Q: The target is a SnoaL-like domain-containing protein from Pseudomonadota.

Target sequence: MHKIASYNQILESENMTLQLPDVVQAYFAVTNGGDAAQLASCFRSDATVSDERKTYEGTTAIEAWQQEARRAFIYQVQPLHALQGQGRLTVIAHLVGNFPGSPVQLSHVFTLEGGRIRSLEITPC

Starting antibody Fv, numbered sequentially along each chain: VH: EVQLVQSGAEVKKPGSSVKVSCKASGYVFTIYDMHWVRQAPGQGLEWIGEIYPSDGETNYNQKFKDRATLTVDKSTSTAYMELSSLRSEDTAVYYCARDLVGYSGTRAFAIWGQGTLVTVSS VL: DIQMTQSPSSVSASVGDRVTITCKASQGINNYLAWYQQKPGKSPKLLIYAANNLHSGVPSRFSDSGSGTDFTLTISSLQPEDFATYFCQQGFSSPLTFGGGTKVEIK

Predicted complex (target, then binder):
């Protein structure tokens, strides 16, 4: 049984079905086990994240948000579908881990500016 | 080092108010809910409410909604709990406590202040 | 409000004993359950969060089992430092509520 073939199939499926901007791909890569301190390069300095109605403003708060979540839980995020419209990119992602309410699908609505994320809103589908 | 340091013990008369402070350090104050919990002598724990320091939004236990006021001062990283119309039944240790993570997915309290004894007596 | 019913209210045990404490919620809490240890004159200390997650620095002799409305804290081999009062807490719905506590005493 070839793990490499299964891994390559997943990567090819993502690339073929989701044409995500480079910065959004980087965001999900960091979220899935990259260094949370690298989130600053994904976001504008004045960016906002809204997660379950809580707002995180600026890269310091955004990094802290991800660092604490990853310290508390082990989870993975898989982008499934993307829709572009009206200056927004909506990505439906499947999340699975040891957090309460797993597994879940969440809507990620990005706005981009200058190749960086200006805003990200995460809500239940 | 993450710390919550509370103001000192208070002795109050019935009908008065008390305001307890909770100074936070060692973390990004604005992105974690701050909770207030009290414990009457020899009794269990009772949740008073929560405040999100970034926008000041509060959520109160209905039991306390008419008497409790939660506020923050972001410039000093300090949370406050004010309880008015004090009764002898309000004698308790009052704790501030921070969520484990910076989102609402657990509402478990990993960081606690040392507690503030408020005694209400004639 | 979700009521948390904790039993027993106290237990007498010896070092090395297996101790179990139960916590029942009046409705489903989707594993938003925490356990705390409190010693006299001290603030509560988080042991377990989200039902099955051991907080950093907590010994592995502490564990939780159960789901839905019924949860059990187990101390697999009681140590001298484990004599304390234990509380469960639900984080699913406001107001957040605690169990009445279980005092674990040395026999």
């Amino acid at each position: 049984m070839h793990k490499i073939a299964s891994y390559n199939q997943i990567l090819e499926s993502e690339n073929m079905t989701l044409q995500l901007p480079d910065v959004v791909q980087a965001y999900f890569a960091v979220t899935n086990g990259g260094d949370a301190a690298q989130l600053a390069s994904c976001f504008r300095s004045d960016a906002t994240v809204s997660d379950e109605r809580k707002t995180y403003e600026g890269t310091t708060a955004i990094e802290a948000w991800q660092q604490e979540a990853r310290r508390a839980f082990i989870y993975q995020v898989q982008p499934l579908h993307a829709l572009q419209g009206q200056g927004r990119l909506t990505v439906i992602a499947h999340l699975v881990g040891n957090f309460p309410g797993s597994p879940v699908q969440l809507s990620h609505v990005f706005t981009l500016e200058g190749g960086r994320i200006r805003s990200l809103e995460i809500t239940p589908c | 080092e993450v710390q919550l340091v509370q103001s000192g013990a208070e002795v109050k008369k019935p009908g008065s108010s008390v305001k307890v402070s909770c100074k936070a350090s060692g973390y990004v104050f604005t992105i974690y809910d701050m909770h207030w919990v009290r414990q009457a002598p020899g009794q269990g724990l009772e949740w008073i409410g929560e405040i999100y320091p970034s926008d000041g939004e509060t959520n109160y236990n209905q039991k306390f909604k008419d008497r409790a006021t939660l506020t923050v001062d972001k410039s000093t990283s300090t949370a406050y709990m004010e309880l008015s119309s004090l009764r002898s039944e309000d004698t308790a240790v009052y704790y501030c406590a921070r969520d484990l993570v910076g989102y609402s997915g657990t509402r478990a309290f990993a960081i606690w202040g040392q507690g503030t004894l408020v005694t209400v007596s004639s | 409000d979700i009521q948390m019913t904790q039993s027993p209210s106290s237990v007498s045990a010896s070092v090395g004993d297996r101790v179990t404490i139960t916590c029942k919620a009046s409705q489903g809490i989707n594993n938003y359950l925490a356990w705390y240890q409190q010693k006299p004159g001290k603030s509560p200390k988080l042991l377990i969060y989200a039902a099955n997650n051991l907080h950093s620095g907590v010994p592995s002799r502490f564990s939780d089992s159960g789901s839905g409305t019924d949860f059990t804290l187990t101390i697999s081999s009681l140590q001298p430092e484990d004599f304390a009062t234990y509380f469960c807490q639900q984080g699913f719905s406001s107001p957040l509520t605690f169990g009445g506590g279980t005092k674990v005493e040395i026999k």

A: All structures and binding effects here are computed predictions, not measurements.

Q: What does heavy Leu100Ile, in CDR-H3, do in the first trial?

A: Predicted affinity is about the same. Leucine grazes target Glu68 and Ala72, and isoleucine grazes only Glu68, while light Asn53 gains contact with target Phe73. Similar hydrophobic side chains seem interchangeable in so light a contact. The start remains the template, the best design so far.

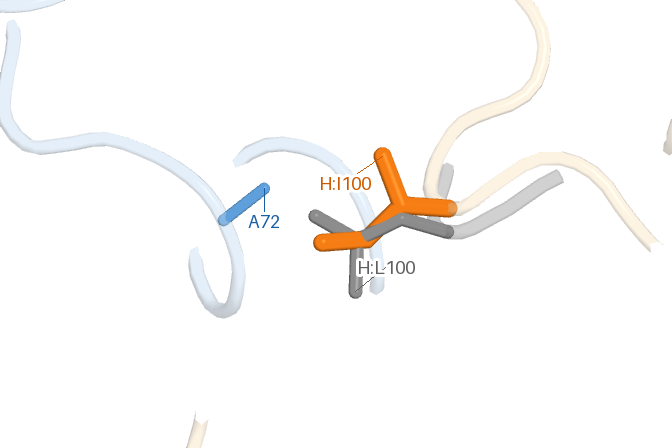
Heavy Leu100Ile near target Ala72, with the old side chain gray, the new one orange and the target blue. Here and below, any dashes link polar atoms that lie close in one sampled model; the discussion ignores those that don't recur across predictions.

Q: What about heavy Arg98His, in the same loop?

A: It is a far poorer predicted binder, and arginine stays. Arg98 just reaches target Glu68, so a shorter, mostly neutral histidine may forfeit a useful attraction. The variant's placement is too uncertain to confirm that.

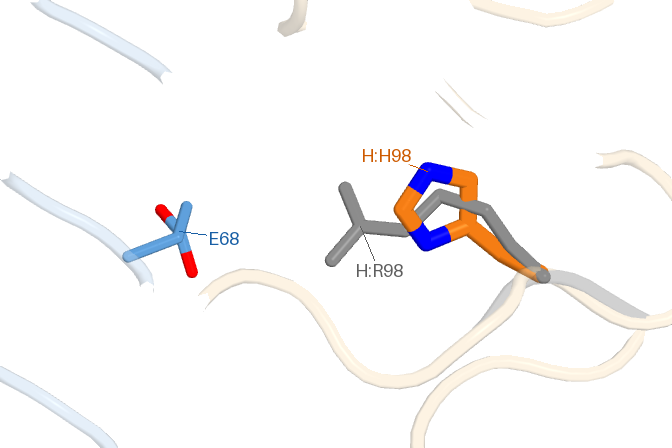
Heavy Arg98His near target Glu68, with the variant laid onto the template's pose.

Q: And heavy Ser54Leu, in CDR-H2?

A: That is expected to hurt and is dropped. Serine brushes target Thr55. Leucine may be too bulky or oily beside this polar residue, but the variant cannot be positioned reliably.

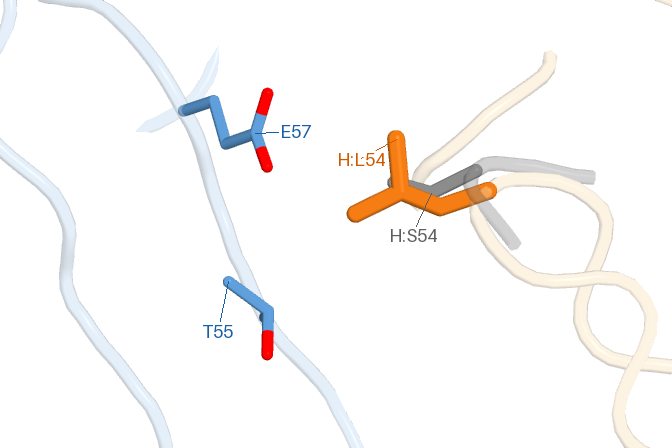
Heavy Ser54Leu with target Thr55 and Glu57.

Q: How does heavy Ser104Phe, in CDR-H3, fare?

A: Predicted affinity is far higher. Serine hydrogen-bonds to target Glu52, whereas phenylalanine nestles among target Phe73, Tyr75, Leu95 and Phe99. Heavy Val101 also settles against target Glu68, Ala69 and Ala72. Burying a ring in a hydrophobic, largely aromatic pocket probably outweighs the lost bond. This becomes the template.

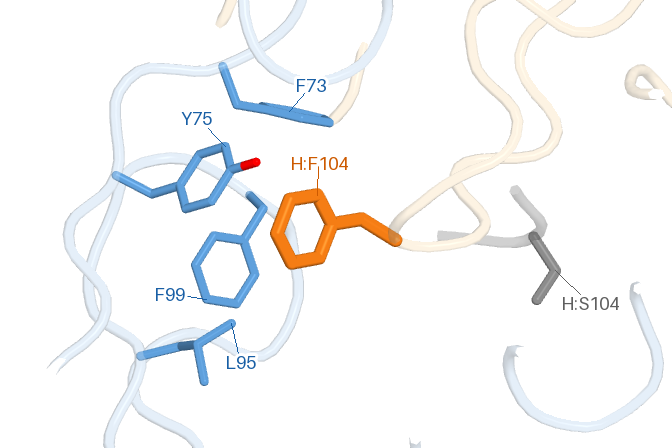
Heavy Ser104Phe among target Phe73, Tyr75, Leu95 and Phe99, with the old binder laid onto the new pose.

Q: What happens with light Tyr49His, a framework substitution?

A: It is far inferior by the score, so tyrosine stays. Both rings lie against target Ala72 and Phe73, but only tyrosine hydrogen-bonds to the Ala72 backbone, which histidine is presumably too short to reach. Heavy Val101 also loses contact with target Ala69.

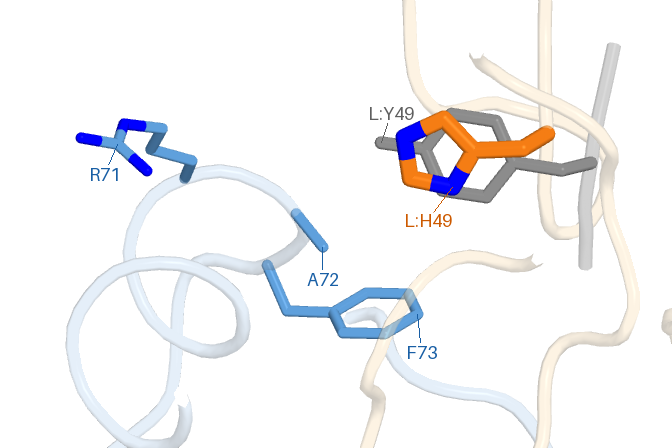
Light Tyr49His with target Arg71, Ala72 and Phe73.

Q: What about heavy Ile31Asn in CDR-H1 together with heavy Thr106Leu in CDR-H3?

A: The pair is expected to help, and both enter the template. Asn31 keeps isoleucine's contacts with target Tyr56 and Ala61, gives up Ala64 and hydrogen-bonds to the Ala61 backbone. Leu106 keeps threonine's contact with target Phe73 but not Pro100. Heavy Tyr52 gains target Arg53, while heavy Val28 loses target Ala64, heavy Tyr32 loosens from target Glu68, and heavy Asp99 loses its salt bridge to target Lys54. The new bond or a more hydrophobic partner for Phe73 could offset these losses, but neither substitution is tested alone.

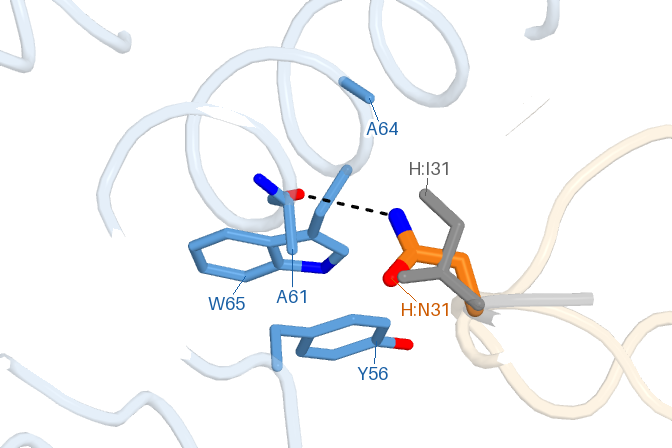
Heavy Ile31Asn with target Tyr56, Ala61, Ala64 and Trp65.

Q: And heavy Phe104Leu with light Ala50Asp, in CDR-L2?

A: Predicted affinity is much lower, and neither is kept. Leu104 retains target Phe73 and Phe99 but misses Tyr75 and Leu95. Asp50 retains target Pro100 but loses Phe73. Heavy Tyr32 and Asp99 recover their contacts with target Glu68 and Lys54, respectively. An underfilled pocket, a charge against a nonpolar surface, or both could explain the drop.

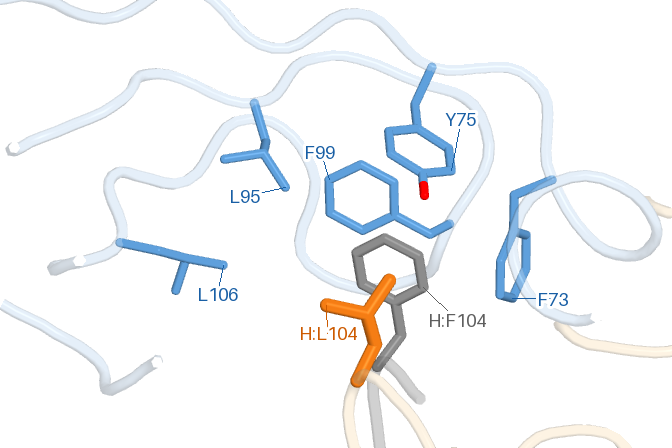
Heavy Phe104Leu with target Phe73, Tyr75, Leu95, Phe99 and Leu106.

Q: What does light Asn31Tyr, in CDR-L1, do?

A: It is expected to hurt greatly, so the template stands. Asparagine skims target Pro100, tyrosine finds no stable partner, and heavy Tyr32 regains target Glu68. These contacts do not explain so large a loss.

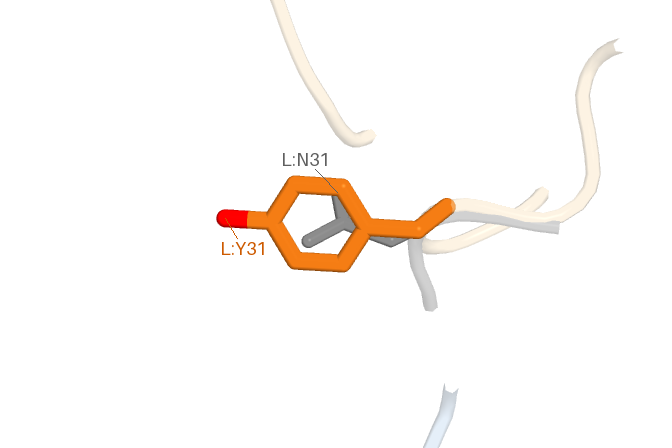
Light Asn31Tyr, with no target residue close enough to draw.

Q: How about heavy Tyr32Asn, in CDR-H1?

A: It is a better predicted binder and becomes the template. Tyrosine only grazes target Glu68, while asparagine hydrogen-bonds to it. Heavy Arg98 also forms a salt bridge with that glutamate, though heavy Tyr52 loses target Arg53. The small amide may leave room for both polar groups to engage the carboxylate.

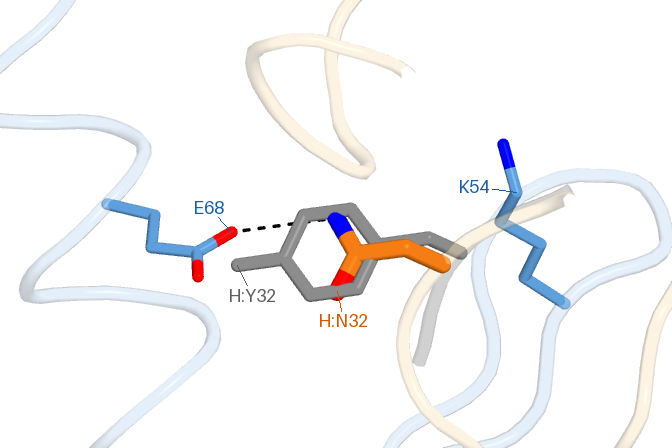
Heavy Tyr32Asn with target Lys54 and Glu68.

Q: What comes of heavy Glu50Trp, in CDR-H2?

A: It is about level by the score, and glutamate stays. The salt bridge to target Arg53 gives way to a ring resting against that arginine, and the heavy Gly102 backbone gains a hydrogen bond to target Lys54. The gains and losses appear to cancel.

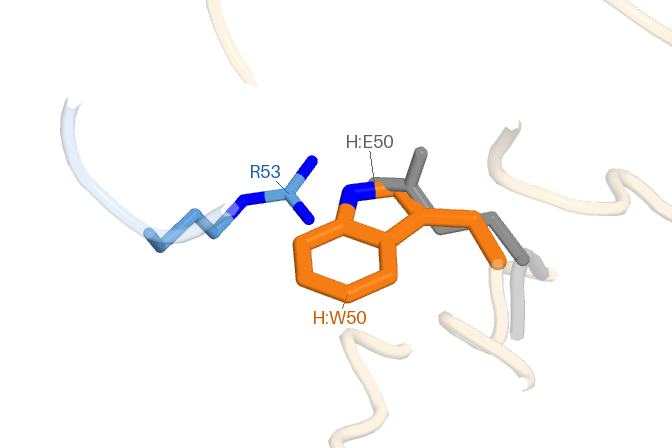
Heavy Glu50Trp beside target Arg53.

Q: And heavy Asp33Gln, in CDR-H1, combined with light Ala50Tyr?

A: That is a much poorer predicted binder and is set aside. Asp33 forms salt bridges with target Arg53 and Lys54, whereas neutral glutamine touches and hydrogen-bonds to Lys54 only. Tyr50 adds target Phe99 to alanine's Phe73 and Pro100. However, heavy Phe104 loses target Leu95, and heavy Tyr52 and light Asn53 lose their bonds to the backbones of target Thr55 and Asn98, respectively. Lost charge pairing and crowding are both plausible causes.

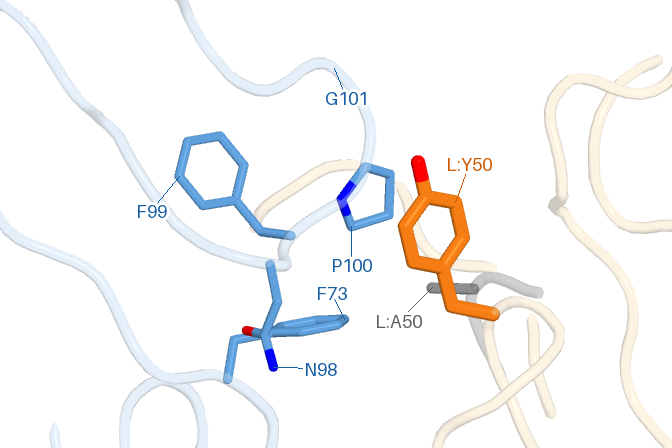
Light Ala50Tyr with target Phe73, Asn98, Phe99, Pro100 and Gly101.

Q: What about heavy Leu106Met with light Tyr49Asn?

A: Predicted affinity is lower, so neither carries forward. Met106 keeps target Phe73 and adds Pro100, but Asn49 loses target Ala72, backbone bond included, and scarcely reaches Phe73. Light Asn53 switches from the backbone of target Asn98 to that of Ala72, light Ala50 loses target Phe73, and heavy Tyr103 gains target Ile122. Removing tyrosine is a likely cost, given the histidine trial, perhaps cushioned by the new contacts.

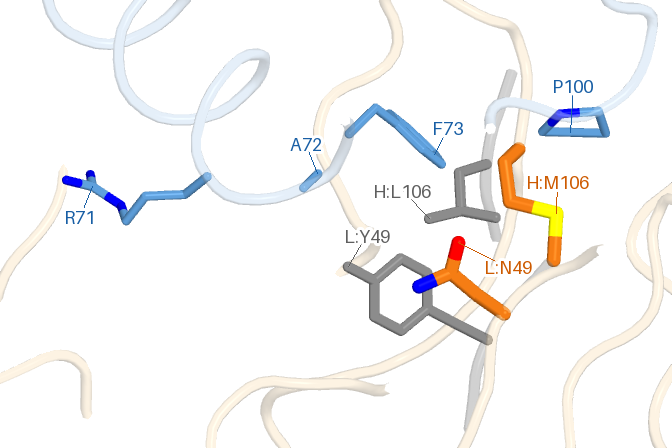
Light Tyr49Asn and heavy Leu106Met with target Arg71, Ala72, Phe73 and Pro100.

Q: How does heavy Tyr52Phe, in CDR-H2, compare?

A: It is inferior by the score, and tyrosine stays. Tyrosine leans on target Lys54 and hydrogen-bonds to the Thr55 backbone, while phenylalanine touches Arg53 instead. The hydroxyl seems to anchor the ring along this target strand.

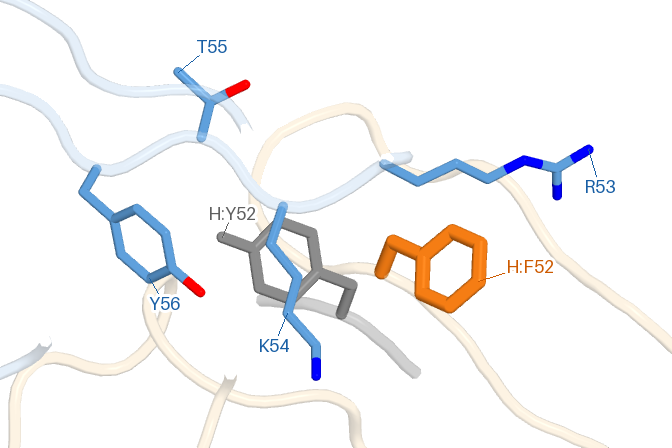
Heavy Tyr52Phe with target Arg53, Lys54, Thr55 and Tyr56.

Q: And heavy Tyr52Gln with heavy Leu106Trp?

A: They are expected to hurt badly, leaving the template unchanged. Gln52 likewise trades target Lys54 and Thr55 for Arg53, while Trp106, like leucine, touches target Phe73. Heavy Gly102 loses its backbone bond to target Tyr56, and heavy Tyr103 moves from target Asp51 and Ala69 to Leu95. Tryptophan's bulk may disturb CDR-H3, though the substitutions' effects cannot be separated.

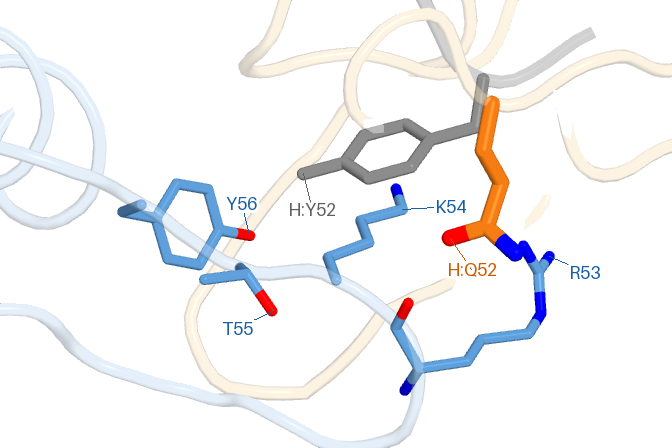
Heavy Tyr52Gln with target Arg53, Lys54, Thr55 and Tyr56.

Q: What does heavy Asn32Asp do?

A: Predicted affinity is far lower, so asparagine stays. Its hydrogen bond to target Glu68 is replaced by a salt bridge to Lys54, and the binder shifts. Heavy Asn31 leaves target Tyr56 and the Ala61 backbone for Thr55, heavy Val28 loses target Ala61, and heavy Tyr52 gains target Arg53. Repulsion from Glu68 and attraction to Lys54 may pull the loop out of place.

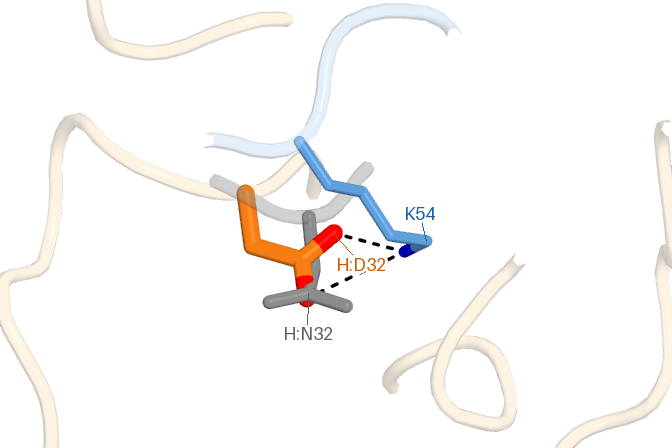
Heavy Asn32Asp beside target Lys54, with the old binder laid onto the new pose.

Q: Which design ranks highest overall?

A: The one with heavy Ile31Asn, Tyr32Asn, Ser104Phe and Thr106Leu. It is a far better predicted binder than the start, and its interface is modelled with confidence.

Its sequence: VH: EVQLVQSGAEVKKPGSSVKVSCKASGYVFTNNDMHWVRQAPGQGLEWIGEIYPSDGETNYNQKFKDRATLTVDKSTSTAYMELSSLRSEDTAVYYCARDLVGYFGLRAFAIWGQGTLVTVSS VL: DIQMTQSPSSVSASVGDRVTITCKASQGINNYLAWYQQKPGKSPKLLIYAANNLHSGVPSRFSDSGSGTDFTLTISSLQPEDFATYFCQQGFSSPLTFGGGTKVEIK

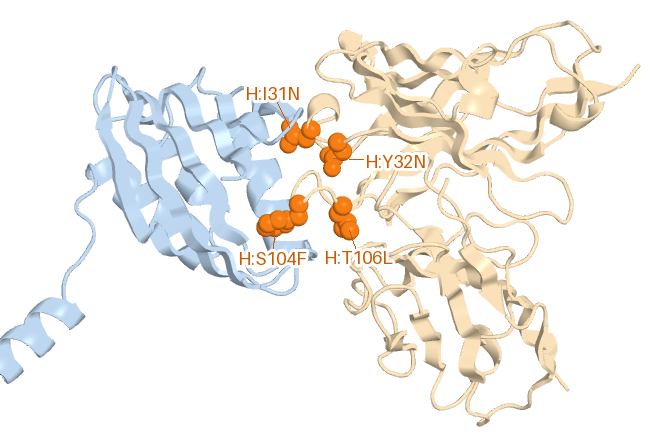
The final complex, with the target pale blue, the binder pale orange and side chains that differ from the start as orange spheres.

Q: What does this target want from a binder?

A: The predictions favor phenylalanine at heavy 104, filling the pocket of target Phe73, Tyr75, Leu95 and Phe99, with nonpolar heavy Leu106 and small light Ala50 alongside. They favor hydrogen bonds to the target backbone from light Tyr49, heavy Tyr52 and possibly heavy Asn31. They also favor complementary polar groups: heavy Asn32 and Arg98 at target Glu68, and probably acidic heavy Asp33 at target Arg53 and Lys54. Isoleucine at heavy 100 and tryptophan at heavy 50 are tolerated.

They disfavor replacing either anchoring tyrosine or heavy Arg98, placing an acid at heavy 32, and adding bulk at heavy 54 or light 31, even though those positions lie at the interface's edge.